# Mutating an antibody Fv against a Chlorophyta ferroxidase

Target, a ferroxidase from Chlorophyta (possibly one domain of it): MESVSEKMEAYVEENDVEGGDVEYSQGVLTVRLGPKGTFVVNKQTPNRQIWLSSPVSGPFRFDFASGRWVYHRDGRDLVRQLEEEVGGLVGAPLRLD

Starting Fv, with heavy (H:) and light (L:) chains each numbered sequentially: VH: QVQLQQSGAELVKPGASVKLSCKASGYTFTTLSMQWVKQRPGQGLEWIGEIVPRLGTTNYNQKFKGKATLTVDTSSSTAYMQLSSLTSEDSAVYYCANLSQDIAYWGQGTTLTVSS VL: DVVMTQTPLSLPVSLGDQASISCRSSQSSVLPNGSVTYHWYLQKPGQSPKLLIYKLSNRASGVPDRFSGSGSGTDFTLKISRVEAEDLGVYFCSQLDFDTITFGGGTKLEIK

Modelled complex:
């Protein structure tokens, strides 16, 4: 998710997030928000999945369905989940799409 | 309103198999995974496994591999659990459930008694 | 395998008392933050479990504010500030990870 990485980098920089850092390497996006926590988004290409470790709501395995990444247990959307939780922790709106 | 309606009580002999059902209503069946949970009398809850109805994929507690088989029929919005080679240790209440980070819908439970 | 250890196994109380139930996960502390989350359930006699607390500290819909959850790492606690008769039953903690769900052994909250 290079587009997500670029938007996340800009967001963290624009809001001057304490301890903020965004790294994207080999399908792994790491979003560090200092004392607020670290999100890890890991692309699982062989399985066509994305795994999220959220410091707010824990683990997610997302499957690709109809142009969206959906959580296998309850159908929630990856992008919306990130926007809500990262935006909530930073205190500023985040748009990733 | 989400409802999970489970099949009625079963009395079976050791060595047999049984197939328990869980009919879902009040939501789009393919959007929530179905979990199965065992509770022996006076004891705690044991997670058996889950099935993702959209894909038919399953994930089992290692303890129940070979014992439990999970399937779905999406046309009837029904999940099934087959238990094989029954022993007295399989006598329990079995629940179907939709469980996630902030969702928990439980069926009413099915009592299985394995007796000679 | 992950083991969820609840203490105490039985908790006798008088109505109006504060109650505290602890849960510990055997999950290694070296696991990445956010690779698990924790819930609490209440099972009243003859009923299915009901969600009480999700994601460590969030009350489920309809759950009174006398219930609170807290914790850090692999140790977490459910507190009831003023026990009422409707609170009696068996409390289960639960861990949710990427692949599995694990339940604790239960704590029976009962009248002295």

All structures and changes in binding described here are computed predictions, not measurements.

## Trial 1

L:p.Asp97Val alters a CDR-L3 residue whose backbone hydrogen-bonds to target Arg73. The change is predicted to hurt binding badly, and the starting design remains the parent sequence. No reliable complex emerges. Since the original bond uses the backbone, β-branched valine may be distorting the loop that presents it.

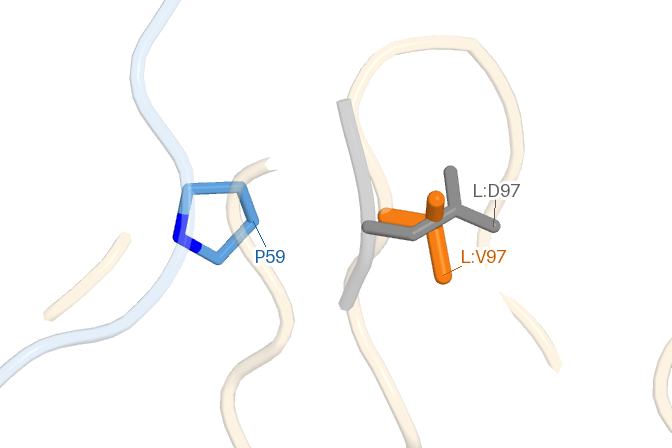
L:p.Asp97Val overlaid on the parent pose near target Pro59, with the old side chain gray, the new one orange and target residues blue. Here and below, any dashes link polar atoms that lie close in one sampled model; only those that persist from model to model count as bonds in the text.

## Trial 2

The mutations are H:p.Leu32Met/H:p.Asp102Leu/L:p.Asn33Gly/L:p.Phe98Leu. H:Leu32 rests against target Asp74, and H:Asp102 sits near that same acid while forming a salt bridge with target Arg76. L:Asn33 grazes target Ser53 and Pro55, and L:Phe98 lies against target Trp51, Leu52, Pro59 and Phe60.

Honestly, the mutant looks like a big step backward in the prediction, and it is dropped. Its placement on the target is uncertain. Losing both a salt bridge and an aromatic ring could explain this, but the four effects cannot be separated.

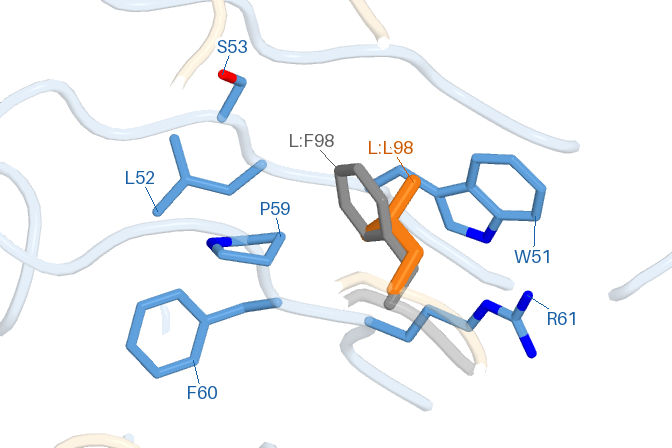
L:p.Phe98Leu beside target Trp51, Leu52, Pro59 and Phe60.

## Trial 3

This trial combines H:p.Leu32Phe/H:p.Ser33Asp/H:p.Ser100Val/L:p.Thr37Asp. H:Leu32 contacts target Asp74, H:Ser33 pairs backbone to backbone with target Arg73, H:Ser100 hydrogen-bonds to target Asp74, and L:Thr37 leans on target Pro59.

In the binder, these mutations greatly weaken predicted binding and are discarded. The Fv finds no dependable pose. Valine lacks serine's hydroxyl and the new aspartates add charge near an acid and a proline, so several causes are plausible.

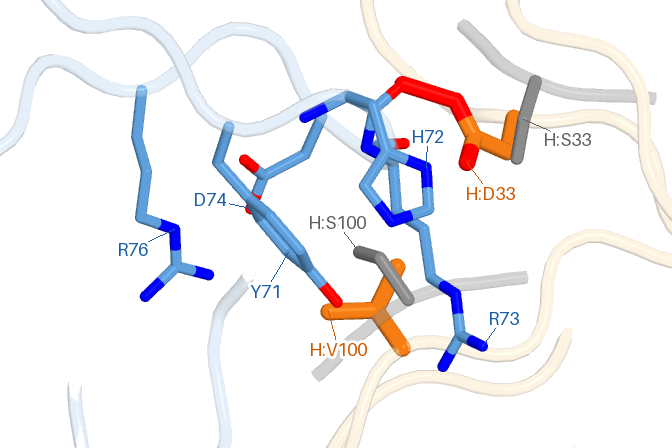
H:p.Ser33Asp/H:p.Ser100Val near target His72, Arg73, Asp74 and Arg76.

## Trial 4

H:p.Ser100Ile replaces only the CDR-H3 serine that nestles against target Asp74 and hydrogen-bonds to it. The substitution is predicted to underperform the parent sequence by a wide margin and is rejected. No convincing complex forms. The target carboxylate probably needs a small polar partner, and isoleucine offers bulk with no side-chain donor. The same loss may contribute to trial 3.

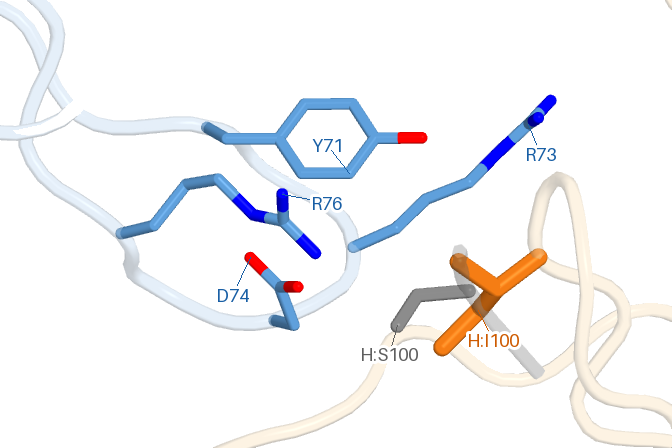
H:p.Ser100Ile beside target Tyr71, Arg73, Asp74 and Arg76.

## Trial 5

The set is H:p.Leu32Ile/L:p.Val36Pro/L:p.Leu96Tyr/L:p.Phe98Thr. H:Leu32 meets target Asp74, L:Val36 brushes target Gly58 and Pro59, and L:Leu96 fits against target Pro59 and Arg73. L:Phe98 covers the hydrophobic patch around target Trp51 and Phe60.

This variant of the parent sequence is a far weaker predicted binder and is set aside. Its docking is unresolved. Threonine is probably too small and polar for the patch, though proline or tyrosine could also disrupt the light-chain loops.

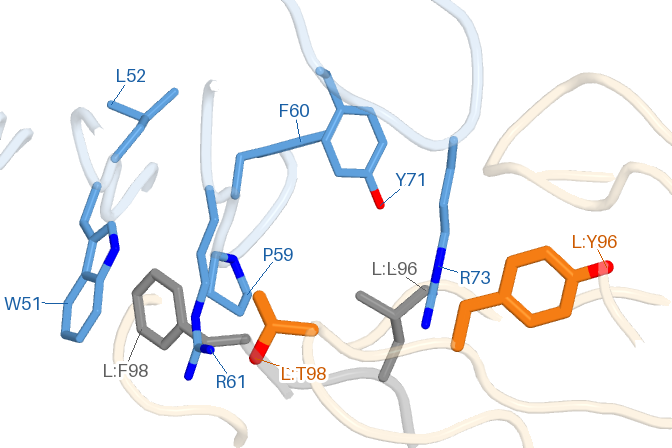
L:p.Phe98Thr/L:p.Leu96Tyr among target Trp51, Pro59, Phe60 and Arg73.

## Trial 6

H:p.Leu32Tyr changes the CDR-H1 leucine lying against target Asp74. The change is predicted to help binding, and the mutant becomes the parent sequence.

H:Tyr32 touches the same aspartate, with no new hydrogen bond evident. A broad ring with a polar tip may suit this charged loop better than leucine does. Methionine, phenylalanine and isoleucine appear here only alongside other mutations, so they offer no clean comparison.

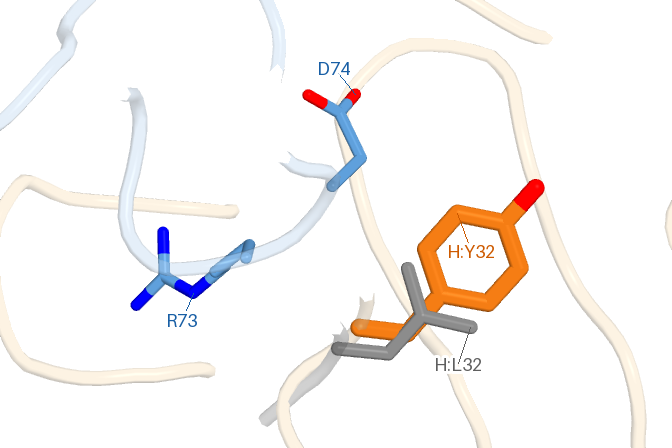
H:p.Leu32Tyr beside target Arg73 and Asp74.

## Trial 7

L:p.Ile101Thr shrinks a CDR-L3 side chain that presses against target Arg73. The mutant looks like a large step backward in predicted binding and is not kept.

L:Thr101 only skims the arginine. H:Gln101 loses its hydrogen bond and packing with target Tyr71, and L:Phe98 loses target Leu52. New contacts, from H:Gln101 to target Pro59 and L:Leu31 to target Ser53, apparently do not compensate. Isoleucine's nonpolar bulk may support both the arginine and the neighboring loops.

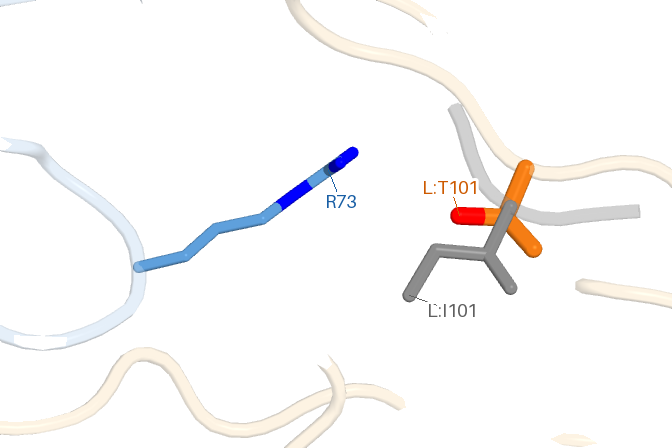
L:p.Ile101Thr beside target Arg73.

## Trial 8

The mutations are H:p.Ser33Gln/H:p.Arg54Tyr/L:p.Val36Phe/L:p.Phe98Ile. H:Ser33 makes its backbone bond to target Arg73, H:Arg54 now just reaches target Ala65, and L:Val36 has no stable contact. L:Phe98 spans target Trp51, Leu52, Pro59 and Phe60.

Together they sharply weaken modelled binding, so the parent sequence stands. No trustworthy pose results. Isoleucine may cover the patch less well than a flat ring, or glutamine may crowd the backbone pairing.

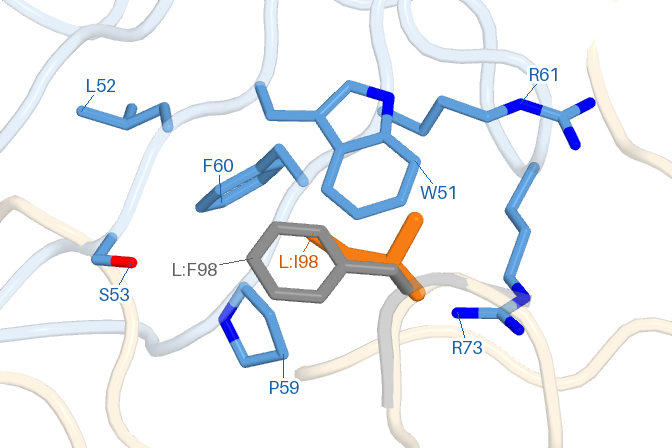
L:p.Phe98Ile overlaid on the parent pose near target Trp51, Leu52, Pro59 and Phe60.

## Trial 9

H:p.Leu99Gln makes a CDR-H3 residue polar where it lightly touches target Arg73. It underperforms the parent sequence in the prediction and is dropped.

H:Gln99 makes no lasting contact. H:Thr31 loses its backbone bond to target Gly75, H:Leu55 loses target Asp63, and H:Gln101 loses packing with target Ser57. Meanwhile L:Leu31 gains target Ser53 and L:Leu96 gains target Pro59. Such scattered shifts suggest that the leucine helps position the loops.

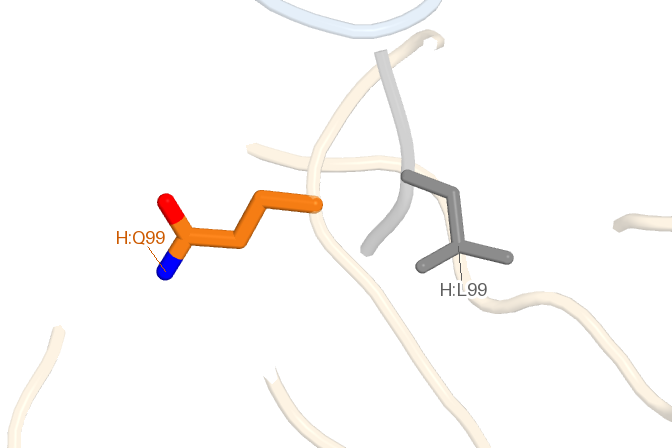
H:p.Leu99Gln, with no target residue close enough to be drawn.

## Trial 10

This trial makes H:p.Leu99Pro/H:p.Ser100Ala/L:p.Thr37Ser/L:p.Phe98Ile. H:Leu99 grazes target Arg73, H:Ser100 bonds to target Asp74, L:Thr37 rests on target Gly58, and L:Phe98 occupies the patch around target Phe60.

Relative to the parent sequence, this is a much weaker predicted binder and goes no further. The complex is poorly defined. Alanine is small but has no hydroxyl, which fits a need for the serine's hydrogen bond, although the new proline or the missing ring could equally be responsible.

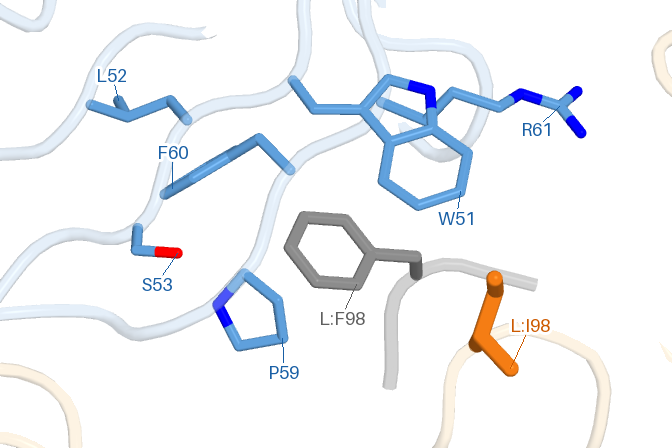
L:p.Phe98Ile overlaid on the parent pose beside target Trp51, Leu52, Pro59 and Phe60.

## Trial 11

H:p.Gln35Glu puts a negative charge on a CDR-H1 residue in slight contact with target Arg73. The change is predicted to be roughly neutral for binding and is not adopted.

H:Glu35 still only brushes the arginine and forms no salt bridge. H:Gln101 gains packing with target Arg76 but loses packing with target Ser57 and its bond to the target Pro59 backbone. L:Ser35 and L:Thr37 gain bonds to the backbones of target Ser54 and Ser57, respectively. These exchanges seem to cancel.

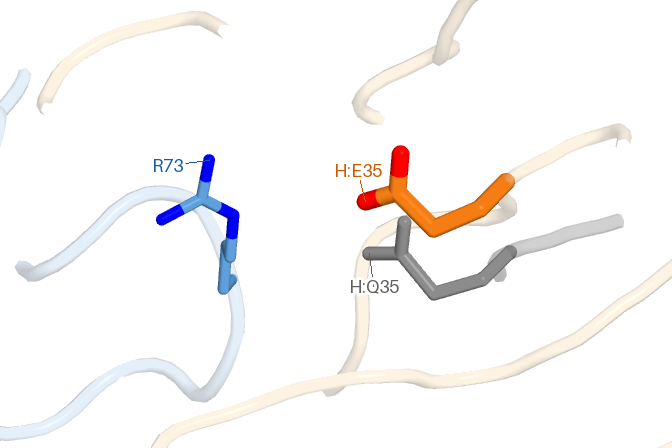
H:p.Gln35Glu near target Arg73.

## Trial 12

L:p.Pro32Ala replaces a CDR-L1 proline that sits against target Val40. The mutant looks like an improvement in the prediction and becomes the parent sequence.

L:Ala32 has no persistent target contact, while L:Leu96 gains packing with target Pro59. Releasing proline's backbone constraint may let the light chain settle more closely, but the contacts alone do not establish why.

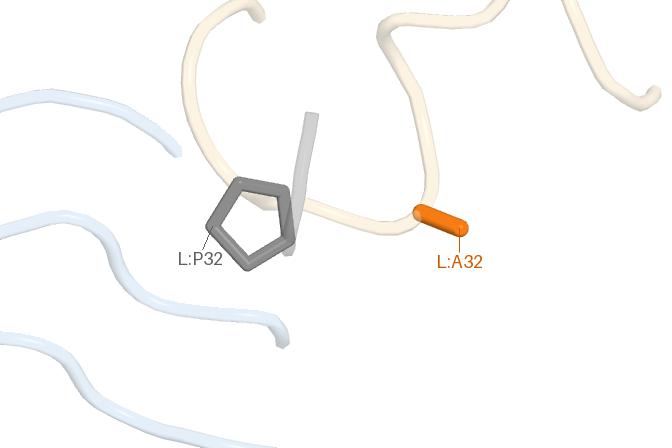
L:p.Pro32Ala with the old binder overlaid on the new pose and no target residue close enough to be drawn.

## Trial 13

H:p.Gly56Leu adds a side chain at a CDR-H2 position with no stable target contact. In the binder, it leaves predicted binding about as it is, and the parent sequence is retained. The leucine also finds no partner. H:Glu50 loses its salt bridge with target Arg73, which suggests that this one pairing is dispensable here.

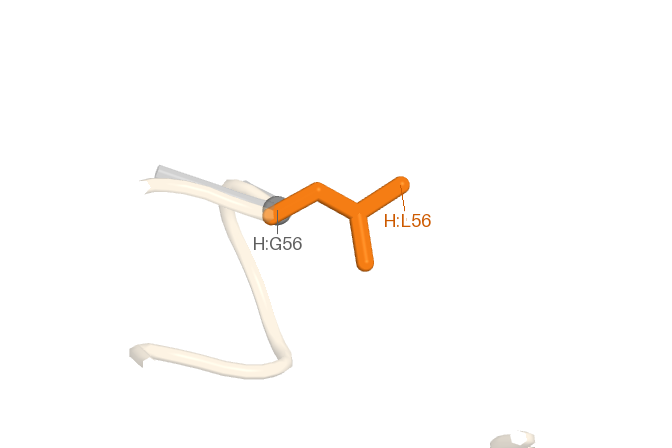
H:p.Gly56Leu, with no target residue near enough to show.

## Trial 14

The set is H:p.Gln35Glu/H:p.Glu50Tyr/H:p.Arg54Ile/L:p.Leu96Asp. H:Gln35 skims target Arg73, while H:Glu50 forms a salt bridge with it and hydrogen-bonds to target His72. H:Arg54 grazes target Asp63, Ala65 and Val70, and L:Leu96 contacts target Pro59 and Arg73.

The set is predicted to fall far short of the parent sequence and is discarded. No credible pose remains. Since H:Glu35 alone is neutral in trial 11, likelier causes are a bulky tyrosine beside target His72 or a carboxylate against target Pro59.

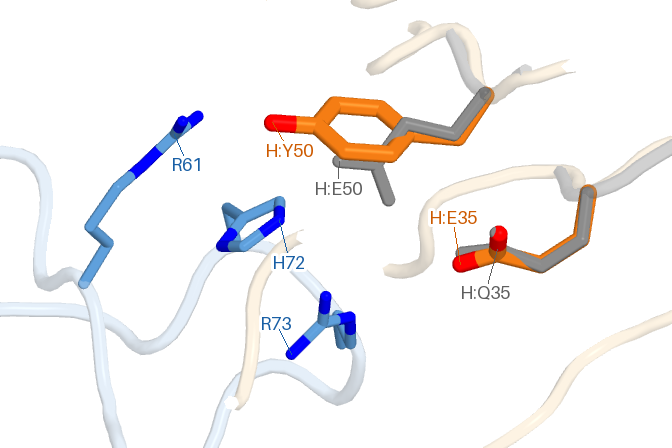
H:p.Glu50Tyr/H:p.Gln35Glu overlaid on the parent pose near target Arg61, His72 and Arg73.

## Trial 15

L:p.Asn33Gln lengthens a CDR-L1 amide that just reaches target Ser53. The variant is predicted to bind about as well as the parent sequence, which stays in place. L:Gln33 makes no consistent contact, so the original touch probably contributes little.

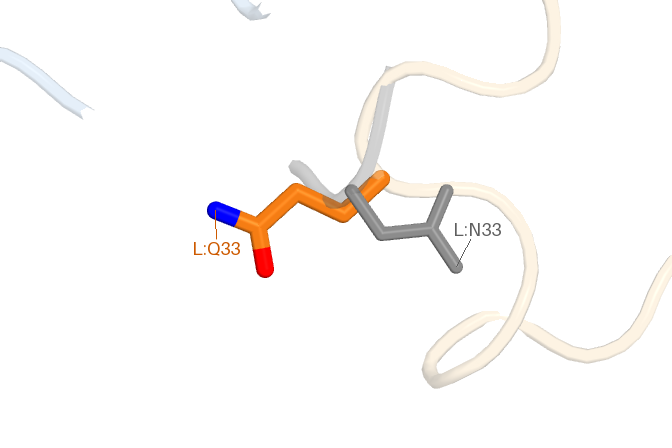
L:p.Asn33Gln, with no target residue close enough to appear.

## Trial 16

The mutations are H:p.Thr31Arg/H:p.Asp102Glu/L:p.Gly34Ser/L:p.Asp97Lys. H:Thr31 and L:Asp97 bond through their backbones to target Gly75 and Arg73, respectively. H:Asp102 pairs with target Arg76 while lying near target Asp74, and L:Gly34 brushes target Ser53, Ser54, Pro55, Gly58 and Pro59.

The combined change is predicted to be about neutral and is not carried forward. Both backbone bonds survive, and H:Arg31 adds a bond to the target Asp74 backbone. H:Glu102 keeps the salt bridge without the close like-charge contact, and L:Ser34 settles against target Ser53 and Ser54. Gains and costs may offset each other. Still, tolerance of L:Lys97 suggests that valine's shape matters more than the lost charge in trial 1.

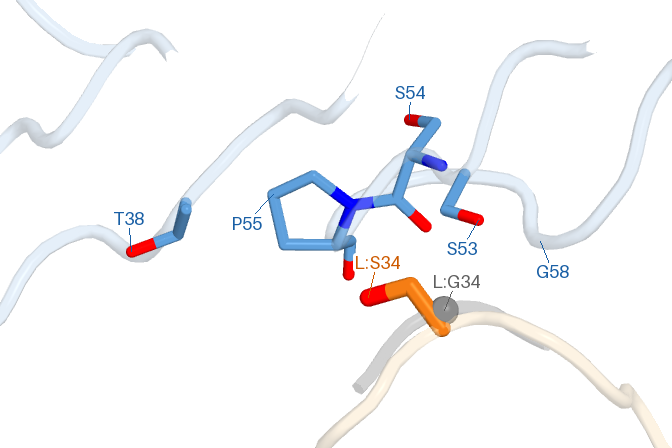
L:p.Gly34Ser beside target Ser53, Ser54, Pro55 and Gly58.

## Trial 17

This trial combines H:p.Asn59Asp/L:p.Val30Leu/L:p.Asn33Gln/L:p.Asp99Thr. H:Asn59 lightly touches target Arg61, with which L:Asp99 forms a salt bridge. L:Val30 has no regular target contact, and L:Asn33 grazes target Ser53.

Honestly, the mutant looks like an improvement in predicted binding, and it becomes the parent sequence. H:Asp59 takes over the salt bridge with target Arg61, while L:Thr99 rests against target Trp51. L:Leu30 stays out of contact and L:Gln33 only skims target Ser53. Keeping the arginine paired while adding packing on the tryptophan plausibly explains the gain, though neither mutation is tested alone.

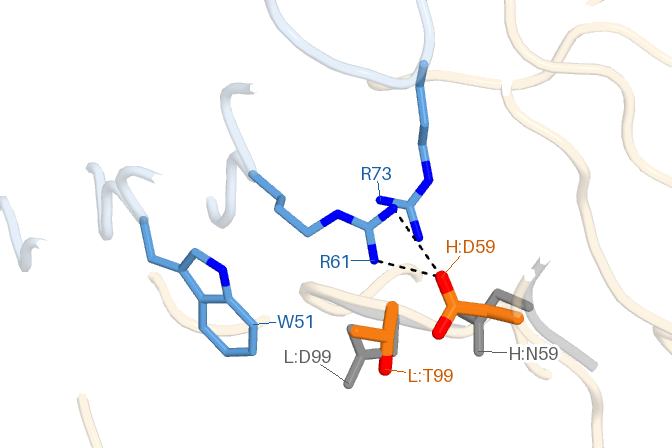
L:p.Asp99Thr/H:p.Asn59Asp near target Trp51, Arg61 and Arg73.

## Trial 18

L:p.Ser35Leu enlarges a CDR-L1 residue in glancing contact with target Ser53 and Pro59. It leaves computed binding essentially unchanged and is not kept. The leucine touches the same two residues just as lightly, while L:Thr37 loses its packing with target Pro59. The extra bulk seems to find no pocket to fill.

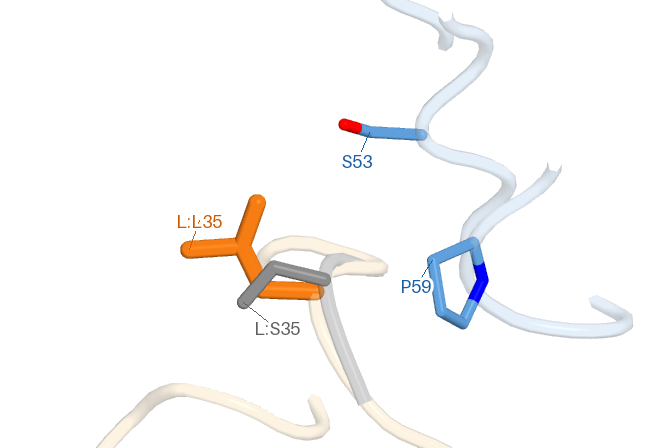
L:p.Ser35Leu near target Ser53 and Pro59.

## The resulting design and what the target favors

The best design comes from trial 17 and carries H:p.Leu32Tyr/H:p.Asn59Asp/L:p.Val30Leu/L:p.Pro32Ala/L:p.Asn33Gln/L:p.Asp99Thr. It is predicted to bind far better than the starting Fv, with a confidently modelled interface.

Its sequence is: VH: QVQLQQSGAELVKPGASVKLSCKASGYTFTTYSMQWVKQRPGQGLEWIGEIVPRLGTTDYNQKFKGKATLTVDTSSSTAYMQLSSLTSEDSAVYYCANLSQDIAYWGQGTTLTVSS VL: DVVMTQTPLSLPVSLGDQASISCRSSQSSLLAQGSVTYHWYLQKPGQSPKLLIYKLSNRASGVPDRFSGSGSGTDFTLKISRVEAEDLGVYFCSQLDFTTITFGGGTKLEIK

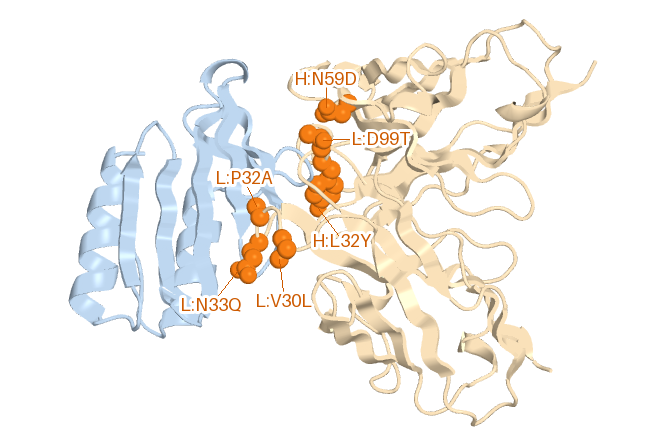
The whole final complex, with the target pale blue, the binder pale orange and side chains that differ from the start as orange spheres.

The predictions favor a close grip on the target loop from His72 to Arg76. Target Asp74 suits a small hydrogen-bond donor at H:100, with tyrosine preferred to leucine at H:32. Backbone bonds from H:31, H:33, L:97 and L:100 hold target Gly75 and Arg73. Acids at H:50, H:59 and H:102 pair with target Arg73, Arg61 and Arg76, respectively, although the first of these bridges can lapse with little predicted cost.

On the neighboring hydrophobic surface of target Trp51, Leu52, Pro59 and Phe60, the predictions favor keeping L:Phe98 and L:Leu96, with L:Thr99 alongside. Every replacement of L:Phe98 or L:Leu96 fares badly, though always in combination with other mutations. H:Gln101, never mutated, ties the two regions together by bonding to target Tyr71 and the backbones of target Ser57 and Pro59.

At the edge of the interface, alanine is favored over proline at L:32, while extra bulk at H:56 or L:35 brings no predicted gain. The changes to avoid are a nonpolar residue at H:100, valine at L:97, and polar replacements for the supporting residues H:Leu99 and L:Ile101.